The target was a transposase IS200-like domain-containing protein from Cytophagaceae, with this sequence: MKKYTFQPQAYYHISRRVAENAVLFREHDDYIHFLFLYCRQVQPIARTFAYCLLPDSFHLLIQFRDIAALNRHLEKTGEAPDLLEESCCNYLENQLDAFVENYEKSIPAHEYVSAAERLTAEWRCEEIADAVLAAQFVHLLHLFPAYHLQIQPDTFWPYSSLHSLKSDRHTFVERDIVHRWFGGREAFIRDASQVQVEIS

The starting binder was a nanobody (VHH) of 116 residues: EVQLVESGGGLVQAGGSLRLSCAASGSLSNIFIMGWYRQAPGKQRVVVASINVLGIAHYSNSVKGRFTISRDNAKNTVYLQMNSLKPEDTAVYYCWLYIILKGFYWGQGTQVTVSS

A model of the two together, with the target as the first chain:
């Protein structure tokens, strides 16, 4: 059985963590640049429902697009639009690897972290059976700052999708779909606020 | 070394009720989500219900209003109260849980059969 069995239209929680002595994001501009590259390189192949960026890791809740959409994307980039269901897994994995590699090439190396140590982290992938479970992962991803950074759960963490989902600002996140999983915008906001308060 | 043991399945007439239990044991730090999925013969598994550590639950549309999930965090146990059962609810029901950073763990399943 393959280590990563990415399928079109399936939901995934995916994450990547760099080595213990490394950081992925040092400052605000690194997070923003990551999200910029993400919108250009990952959004064409996947819908995004939630994300959380942490100094040494990131977490995504996504659904890969169907094969027809992936082939339309290949046409727009001038590549042969001949993906099949069996070849799609390798394509999706390669696109995610290329995205992370492009981000890592764009950040300056630090004296205390070697390139080899940054590259030891592996993808962690968990298939999410459907929207019932995906809704729970929206909550979980937004709690990761509290679990990983030892900050209060109600403390503002700017590098997650929570604020995009609570606001009406422009976002690449599939906000309307997420709100429907919770029974509407007001239900989402109520549940998200309850989770933040009760964990603290 | 996480283990999940389901109980409470059986045969019931349409309109009846059953209560499933699932007790978790082993290395159980940081359980965030517990839940149930079911698989009917020849069909794909589907998630029925989930509940997080704060008691917030989500249900599939097919069971909403009829099934209630609950959890007892002190006992690491999740329950599924199934009311107004229909023949379409016939399936093997599997308990599952999600441990933060460790992933999913699954039970062995318990058969639920609803006769018409």

The site was a largely helical surface of the target, where the hydrophobic L133, F137 and L140 lay beside the polar Q136. It also took in a strand bearing R124 and E126 and a helical stretch from D191 to E198. All structures and binding outcomes described here were predicted by computation, and none was measured in an assay. Residues are numbered sequentially along each chain, without an antibody numbering scheme. Each trial made one replacement in the current lead, the best design up to that point.

In trial 1, introducing Y98F into CDR3 was predicted to lower binding sharply. The binder's Y98 had rested against E126, F137 and L140 of the target and formed a hydrogen bond with E126. Phenylalanine keeps the ring but lacks the hydroxyl, which suggested that this bond mattered. The variant could not be placed reliably on the target, so its own contacts were unknown.

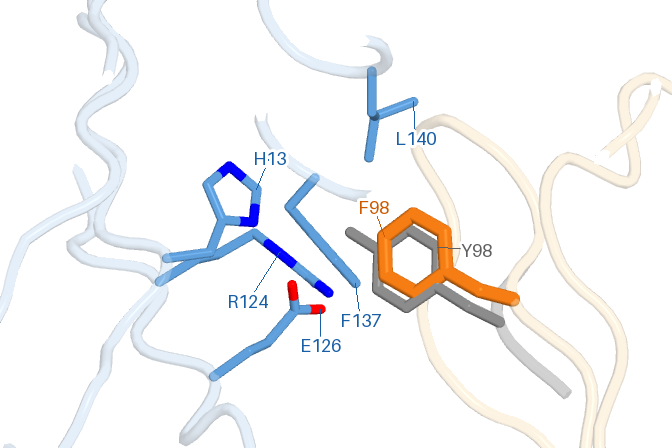
Y98F, with the old side chain in gray, the new one in orange, and target residues including E126, F137 and L140 in blue. Here and below, any dashes link polar atoms that lie close in one sampled model; the text follows the consensus of the predictions, so the two can differ.

In trial 2, the CDR3 variant L101G was predicted to bind about as strongly as the current lead. Leucine had only grazed the target's R124 and H148, and glycine still brushed R124. The leucine side chain apparently contributed little, and the starting design remained the lead.

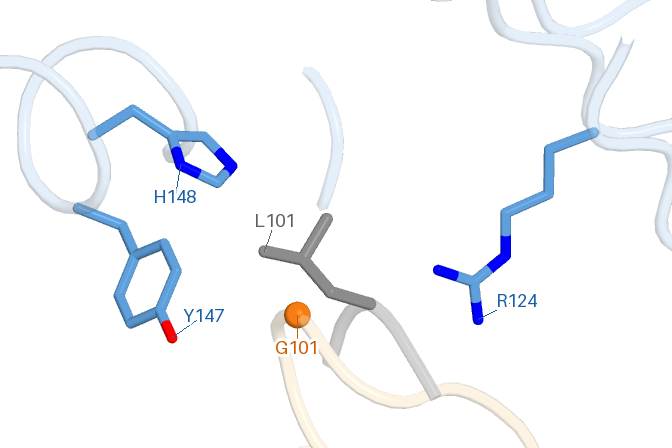
L101G beside target residues R124, Y147 and H148.

With L54V in CDR2, in trial 3, the modelled complex seemed far more tightly bound. Valine kept leucine's packing against the target's V195 and E198, and added both packing and a backbone hydrogen bond to Q194. Elsewhere, binder N52 settled against target Q136, while binder V47 lost its backbone hydrogen bond to target D130. The shorter side chain may have let CDR2 sit more snugly against the helix. L54V was carried forward.

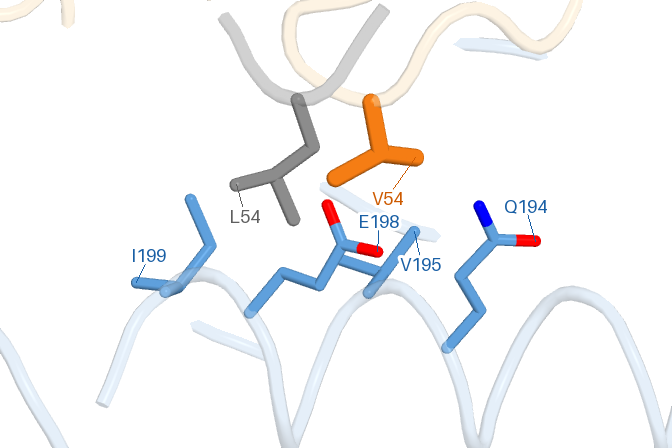
L54V beside target residues Q194, V195, E198 and I199.

In trial 4, introducing A57Q into CDR2 was expected to lower binding. Alanine and glutamine alike made only glancing contact with the target's Q136, so the longer polar side chain found no new partner. Binder V47 gained packing against target L133 and binder F32 lost it against target V195, but these shifts did not clearly explain the decline. A57 was retained.

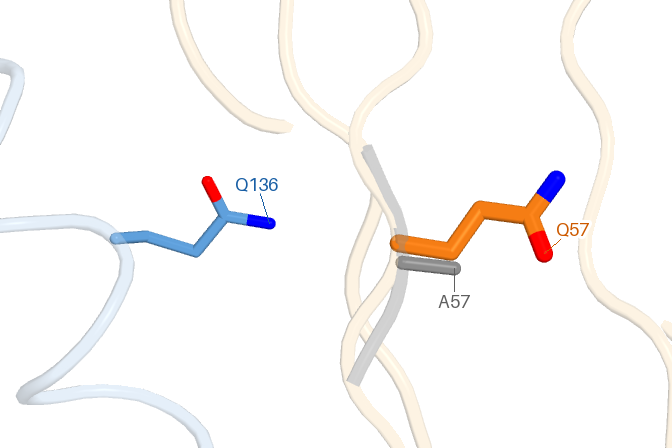
A57Q beside target residue Q136.

In trial 5, the CDR2 variant H58Y was predicted to bind more strongly than the current lead. Both rings lay against the target's A135, Q136 and F182. Tyrosine gave up histidine's hydrogen bond to the backbone of W181, but packed against H139 and formed hydrogen bonds with H139 and D191. Nearby, binder V54 shifted from target Q194 to I199, and binder I56 took up contact with Q194. Either the new bonds or the larger, more hydrophobic ring could have helped. H58Y joined L54V in the lead.

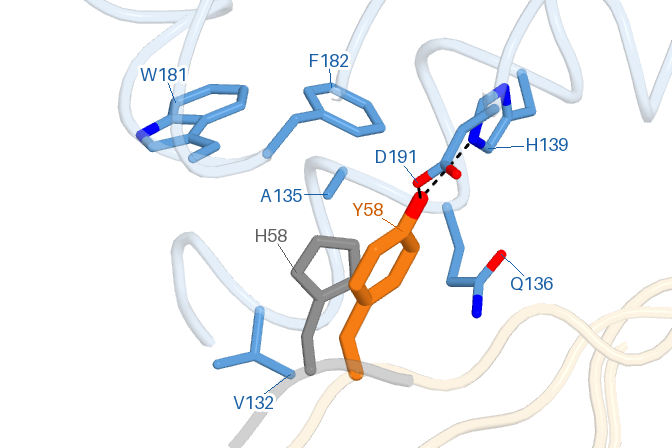
H58Y among target residues A135, Q136, H139, W181, F182 and D191.

With V54F in CDR2, in trial 6, the complex was predicted to be far more loosely bound. Valine had fitted against the target's V195, E198 and I199, whereas the variant yielded no dependable binding arrangement. The bulk of the ring may have been hard to accommodate in this design, but there were no contacts with which to check that idea. The lead kept V54.

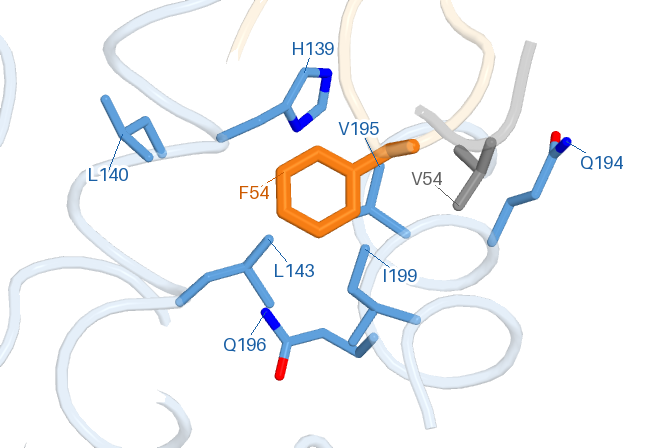
V54F superimposed on the earlier design's pose, near target residues H139, Q194, V195 and I199.

In trial 7, introducing Y58L into CDR2 was predicted to leave binding essentially intact. Leucine preserved the packing against the target's A135, Q136 and F182 without tyrosine's hydrogen bonds to H139 and D191. Neighbouring contacts also shifted, with binder F32 and V53 reaching target V195 and E198, respectively. Hydrophobic packing therefore appeared able to serve here without those bonds. Y58 stayed in the lead.

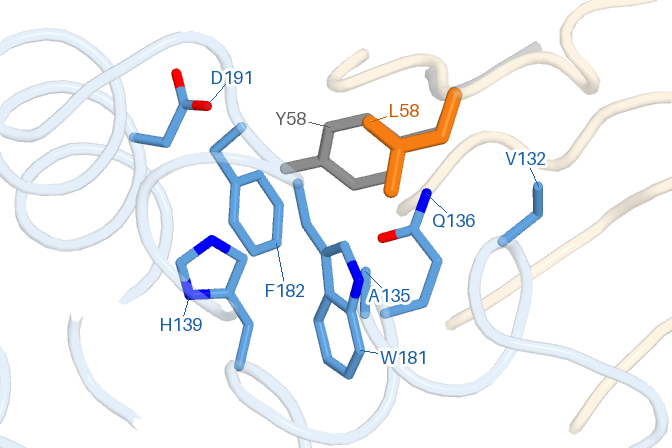
Y58L among target residues A135, Q136, H139, F182 and D191.

In trial 8, the CDR1 variant F32M was computed to bind about as strongly as the current lead. Phenylalanine had covered the target's H139, L140 and L143. Methionine lay against L140 and Y147, and the binder's I100 lost its own contact with L140. A flexible nonpolar chain seemed an adequate substitute for the ring, but it offered no advantage and was not adopted.

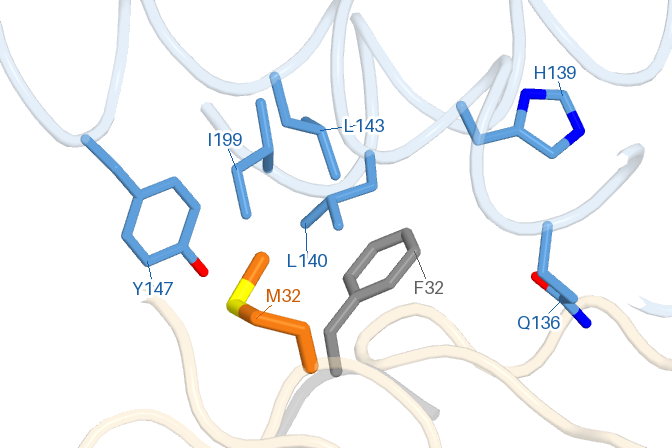
F32M beside target residues H139, L140, L143 and Y147.

With Y58N in CDR2, in trial 9, the modelled complex seemed more loosely bound. Asparagine formed a hydrogen bond with the target's Q136, but lost tyrosine's packing against A135, Q136, H139 and F182, along with its bonds to H139 and D191. Since leucine had managed without those bonds, the missing nonpolar contact was the likelier cause. The lead was unchanged.

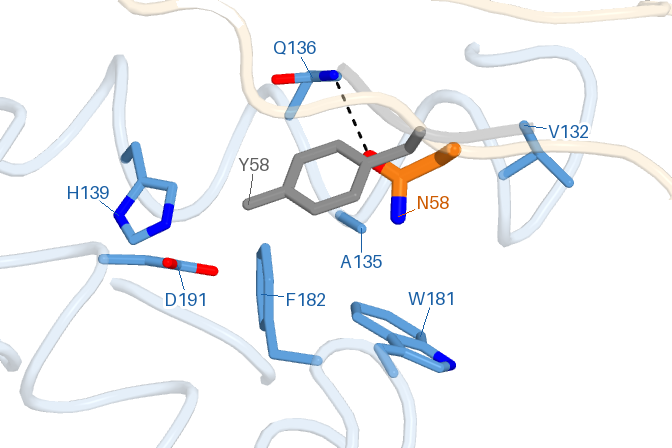
Y58N among target residues A135, Q136, H139, F182 and D191.

In trial 10, introducing F32A into CDR1 was expected to leave binding much as it was. Alanine only skimmed the target's L140, where the ring had pressed against H139, L140 and L143, and binder N52 lost its packing against target Q136. Together with F32M, this suggested that a side chain can lie in the interface yet add little net binding energy. The lead kept F32.

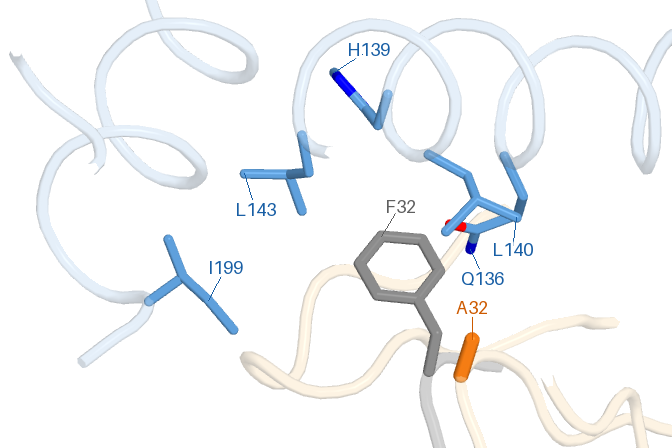
F32A beside target residues Q136, H139, L140 and L143.

In trial 11, the CDR2 variant Y59F was predicted to bind about as well as the current lead. Either ring made only marginal contact with the target's V132. Unlike the hydroxyl of binder Y98, this one had no hydrogen-bonding partner on the target, which probably explained why it could be spared. The replacement was not carried forward.

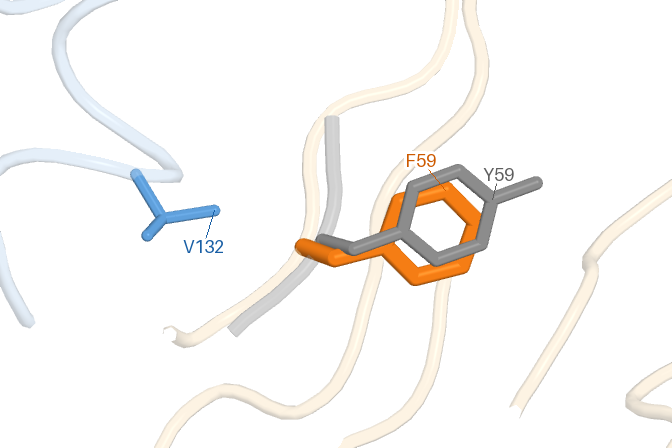
Y59F beside target residue V132.

With L101D in CDR3, in trial 12, the modelled complex seemed more tightly bound. Leucine had leaned on the target's H148 in the current lead, whereas aspartate made a backbone hydrogen bond to R124. Since glycine had brought no gain earlier, removing leucine was unlikely to be the whole explanation. Aspartate may have favored a suitable loop shape or complemented the arginine's positive charge, although no salt bridge was seen. The lead became L54V/H58Y/L101D.

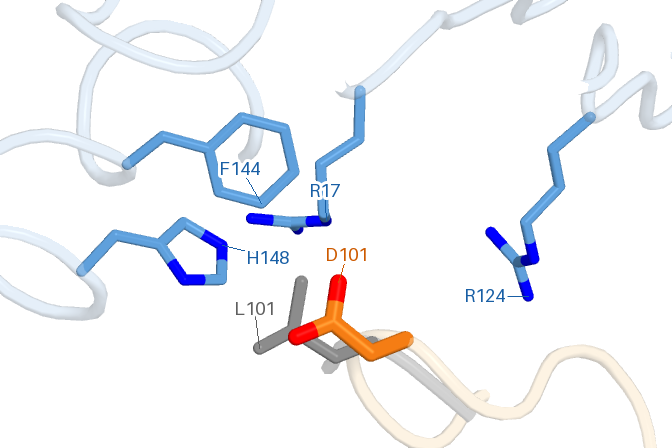
L101D among target residues R17, R124, F144 and H148.

In trial 13, introducing F104N into CDR3 was predicted to lower binding. Phenylalanine had lain against the target's L133 and F137, while asparagine left both and only brushed E126. Binder S50 also lost its packing against target Q136. A small amide was presumably a poor cover for this hydrophobic patch, and F104 was retained.

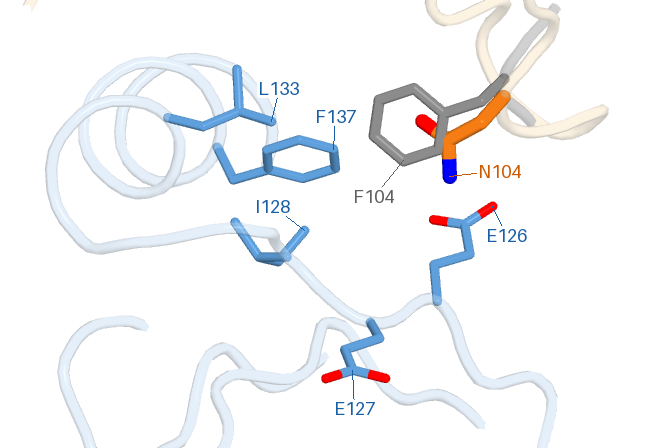
F104N beside target residues E126, I128, L133 and F137.

In trial 14, V54F was made again in CDR2, and the variant was predicted to bind about as strongly as the current lead. Phenylalanine kept valine's contacts with the target's V195, E198 and I199 and added a backbone hydrogen bond to Q194. The ring could thus be accommodated, and bulk alone could not account for trial 6. The two variants differed only by L101D, in another loop, and the contacts did not explain their different outcomes. V54 stayed in the lead.

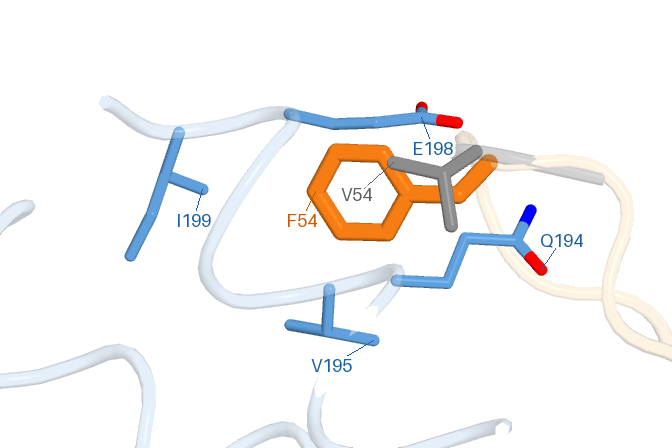
V54F beside target residues Q194, V195, E198 and I199.

With N52Y in CDR2, in trial 15, the modelled complex seemed far more loosely bound. Asparagine had packed against the target's Q136 and formed a hydrogen bond with it. Tyrosine bonded to the backbone of Q136 instead and lay against Q136 and H139. Meanwhile, binder I56 lost its backbone hydrogen bond to Q136, and binder F32 and V54 lost contact with target H139 and I199, respectively. The large ring probably disturbed a closely fitted polar network, and it was not kept.

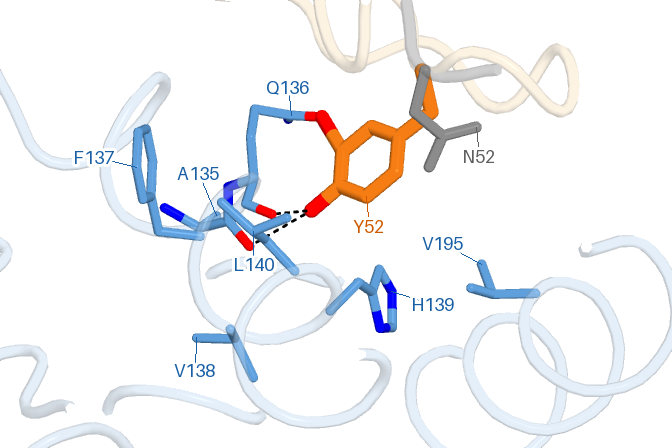
N52Y among target residues Q136, H139, L140 and V195.

In trial 16, introducing I56Y into CDR2 was predicted to lower binding greatly. Tyrosine retained isoleucine's backbone hydrogen bond to the target's Q136 and its packing against D191 and Q194, and it also reached V195. These contacts did not explain so large a loss, though the position may have preferred a compact, branched side chain. The lead kept I56.

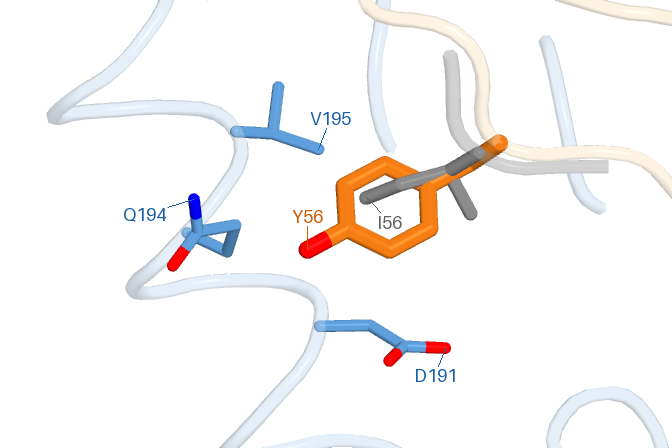
I56Y beside target residues D191, Q194 and V195.

In trial 17, the CDR2 variant I56H was computed to bind less strongly than the current lead. Histidine preserved isoleucine's contacts and added a hydrogen bond to the target's Q194, and binder D101 gained one to target H148. However, the binder's V47, V54 and Y58 lost packing against the target's V132, I199 and H139, respectively. As with tyrosine, an aromatic ring seemed to suit this position less well than isoleucine despite its extra contact, and the lead was unchanged.

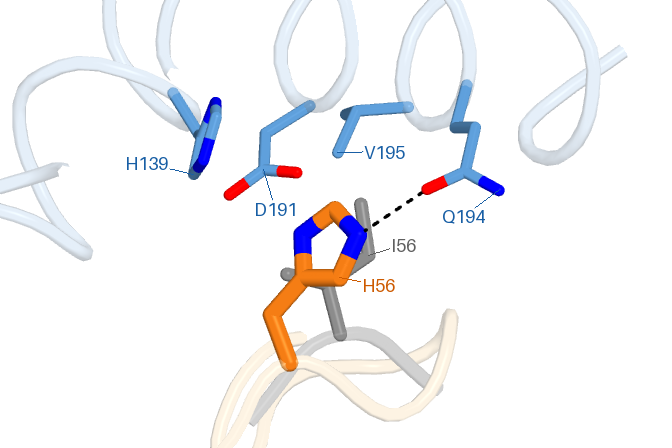
I56H beside target residues H139, D191, Q194 and V195.

With N52T in CDR2, in trial 18, the complex was predicted to be much more loosely bound. Threonine still lay against the target's Q136 but formed no hydrogen bond with it. Binder Y58 also lost its bond to target H139, and binder V47 and S50 lost packing against target V132 and Q136, respectively. Because a short polar side chain and a large one had both fared poorly, asparagine's particular reach and amide geometry appeared to matter. N52 was retained.

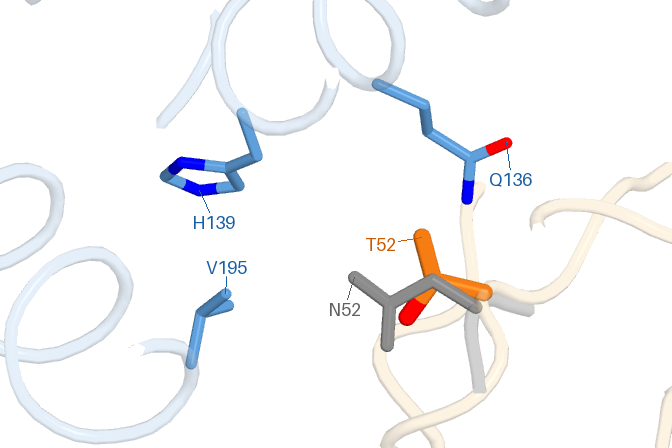
N52T beside target residues Q136, H139 and V195.

The best design overall was L54V/H58Y/L101D. It had a confidently modelled interface and was predicted to bind far more strongly than the starting nanobody. Its sequence was: EVQLVESGGGLVQAGGSLRLSCAASGSLSNIFIMGWYRQAPGKQRVVVASINVVGIAYYSNSVKGRFTISRDNAKNTVYLQMNSLKPEDTAVYYCWLYIIDKGFYWGQGTQVTVSS

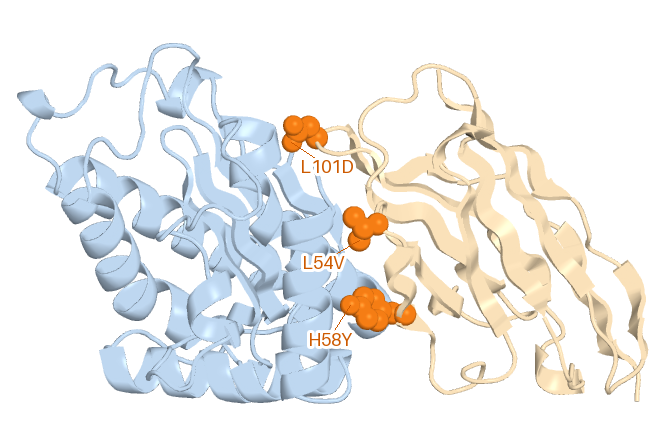
The whole final complex, with the target in pale blue, the binder in pale orange, and the side chains of L54V/H58Y/L101D as orange spheres.

Taken together, the predictions favored a binder that combined precisely placed polar groups with nonpolar packing. The target's Q136 was held by hydrogen bonds from the binder's S50, N52 and the backbone of I56, and asparagine was strongly preferred at position 52. In CDR3, the predictions favored tyrosine at 98 to bond with target E126, a hydrophobic ring at 104 to cover target L133 and F137, and aspartate at 101 beside target R124. In CDR2, they favored valine at 54 and isoleucine at 56 along the target's D191 to I199 stretch, with tyrosine or leucine at 58 against target A135 and F182.

The predictions argued against removing the hydroxyl at binder position 98, placing tyrosine or threonine at 52, an aromatic ring at 56 or glutamine at 57, and using a small polar residue at 58 or 104. At 54, leucine was much poorer than valine, and phenylalanine was at best its equal. Position 32 tolerated methionine or alanine and position 59 tolerated phenylalanine, so these appeared to be the places where the binder could vary at little cost to predicted binding.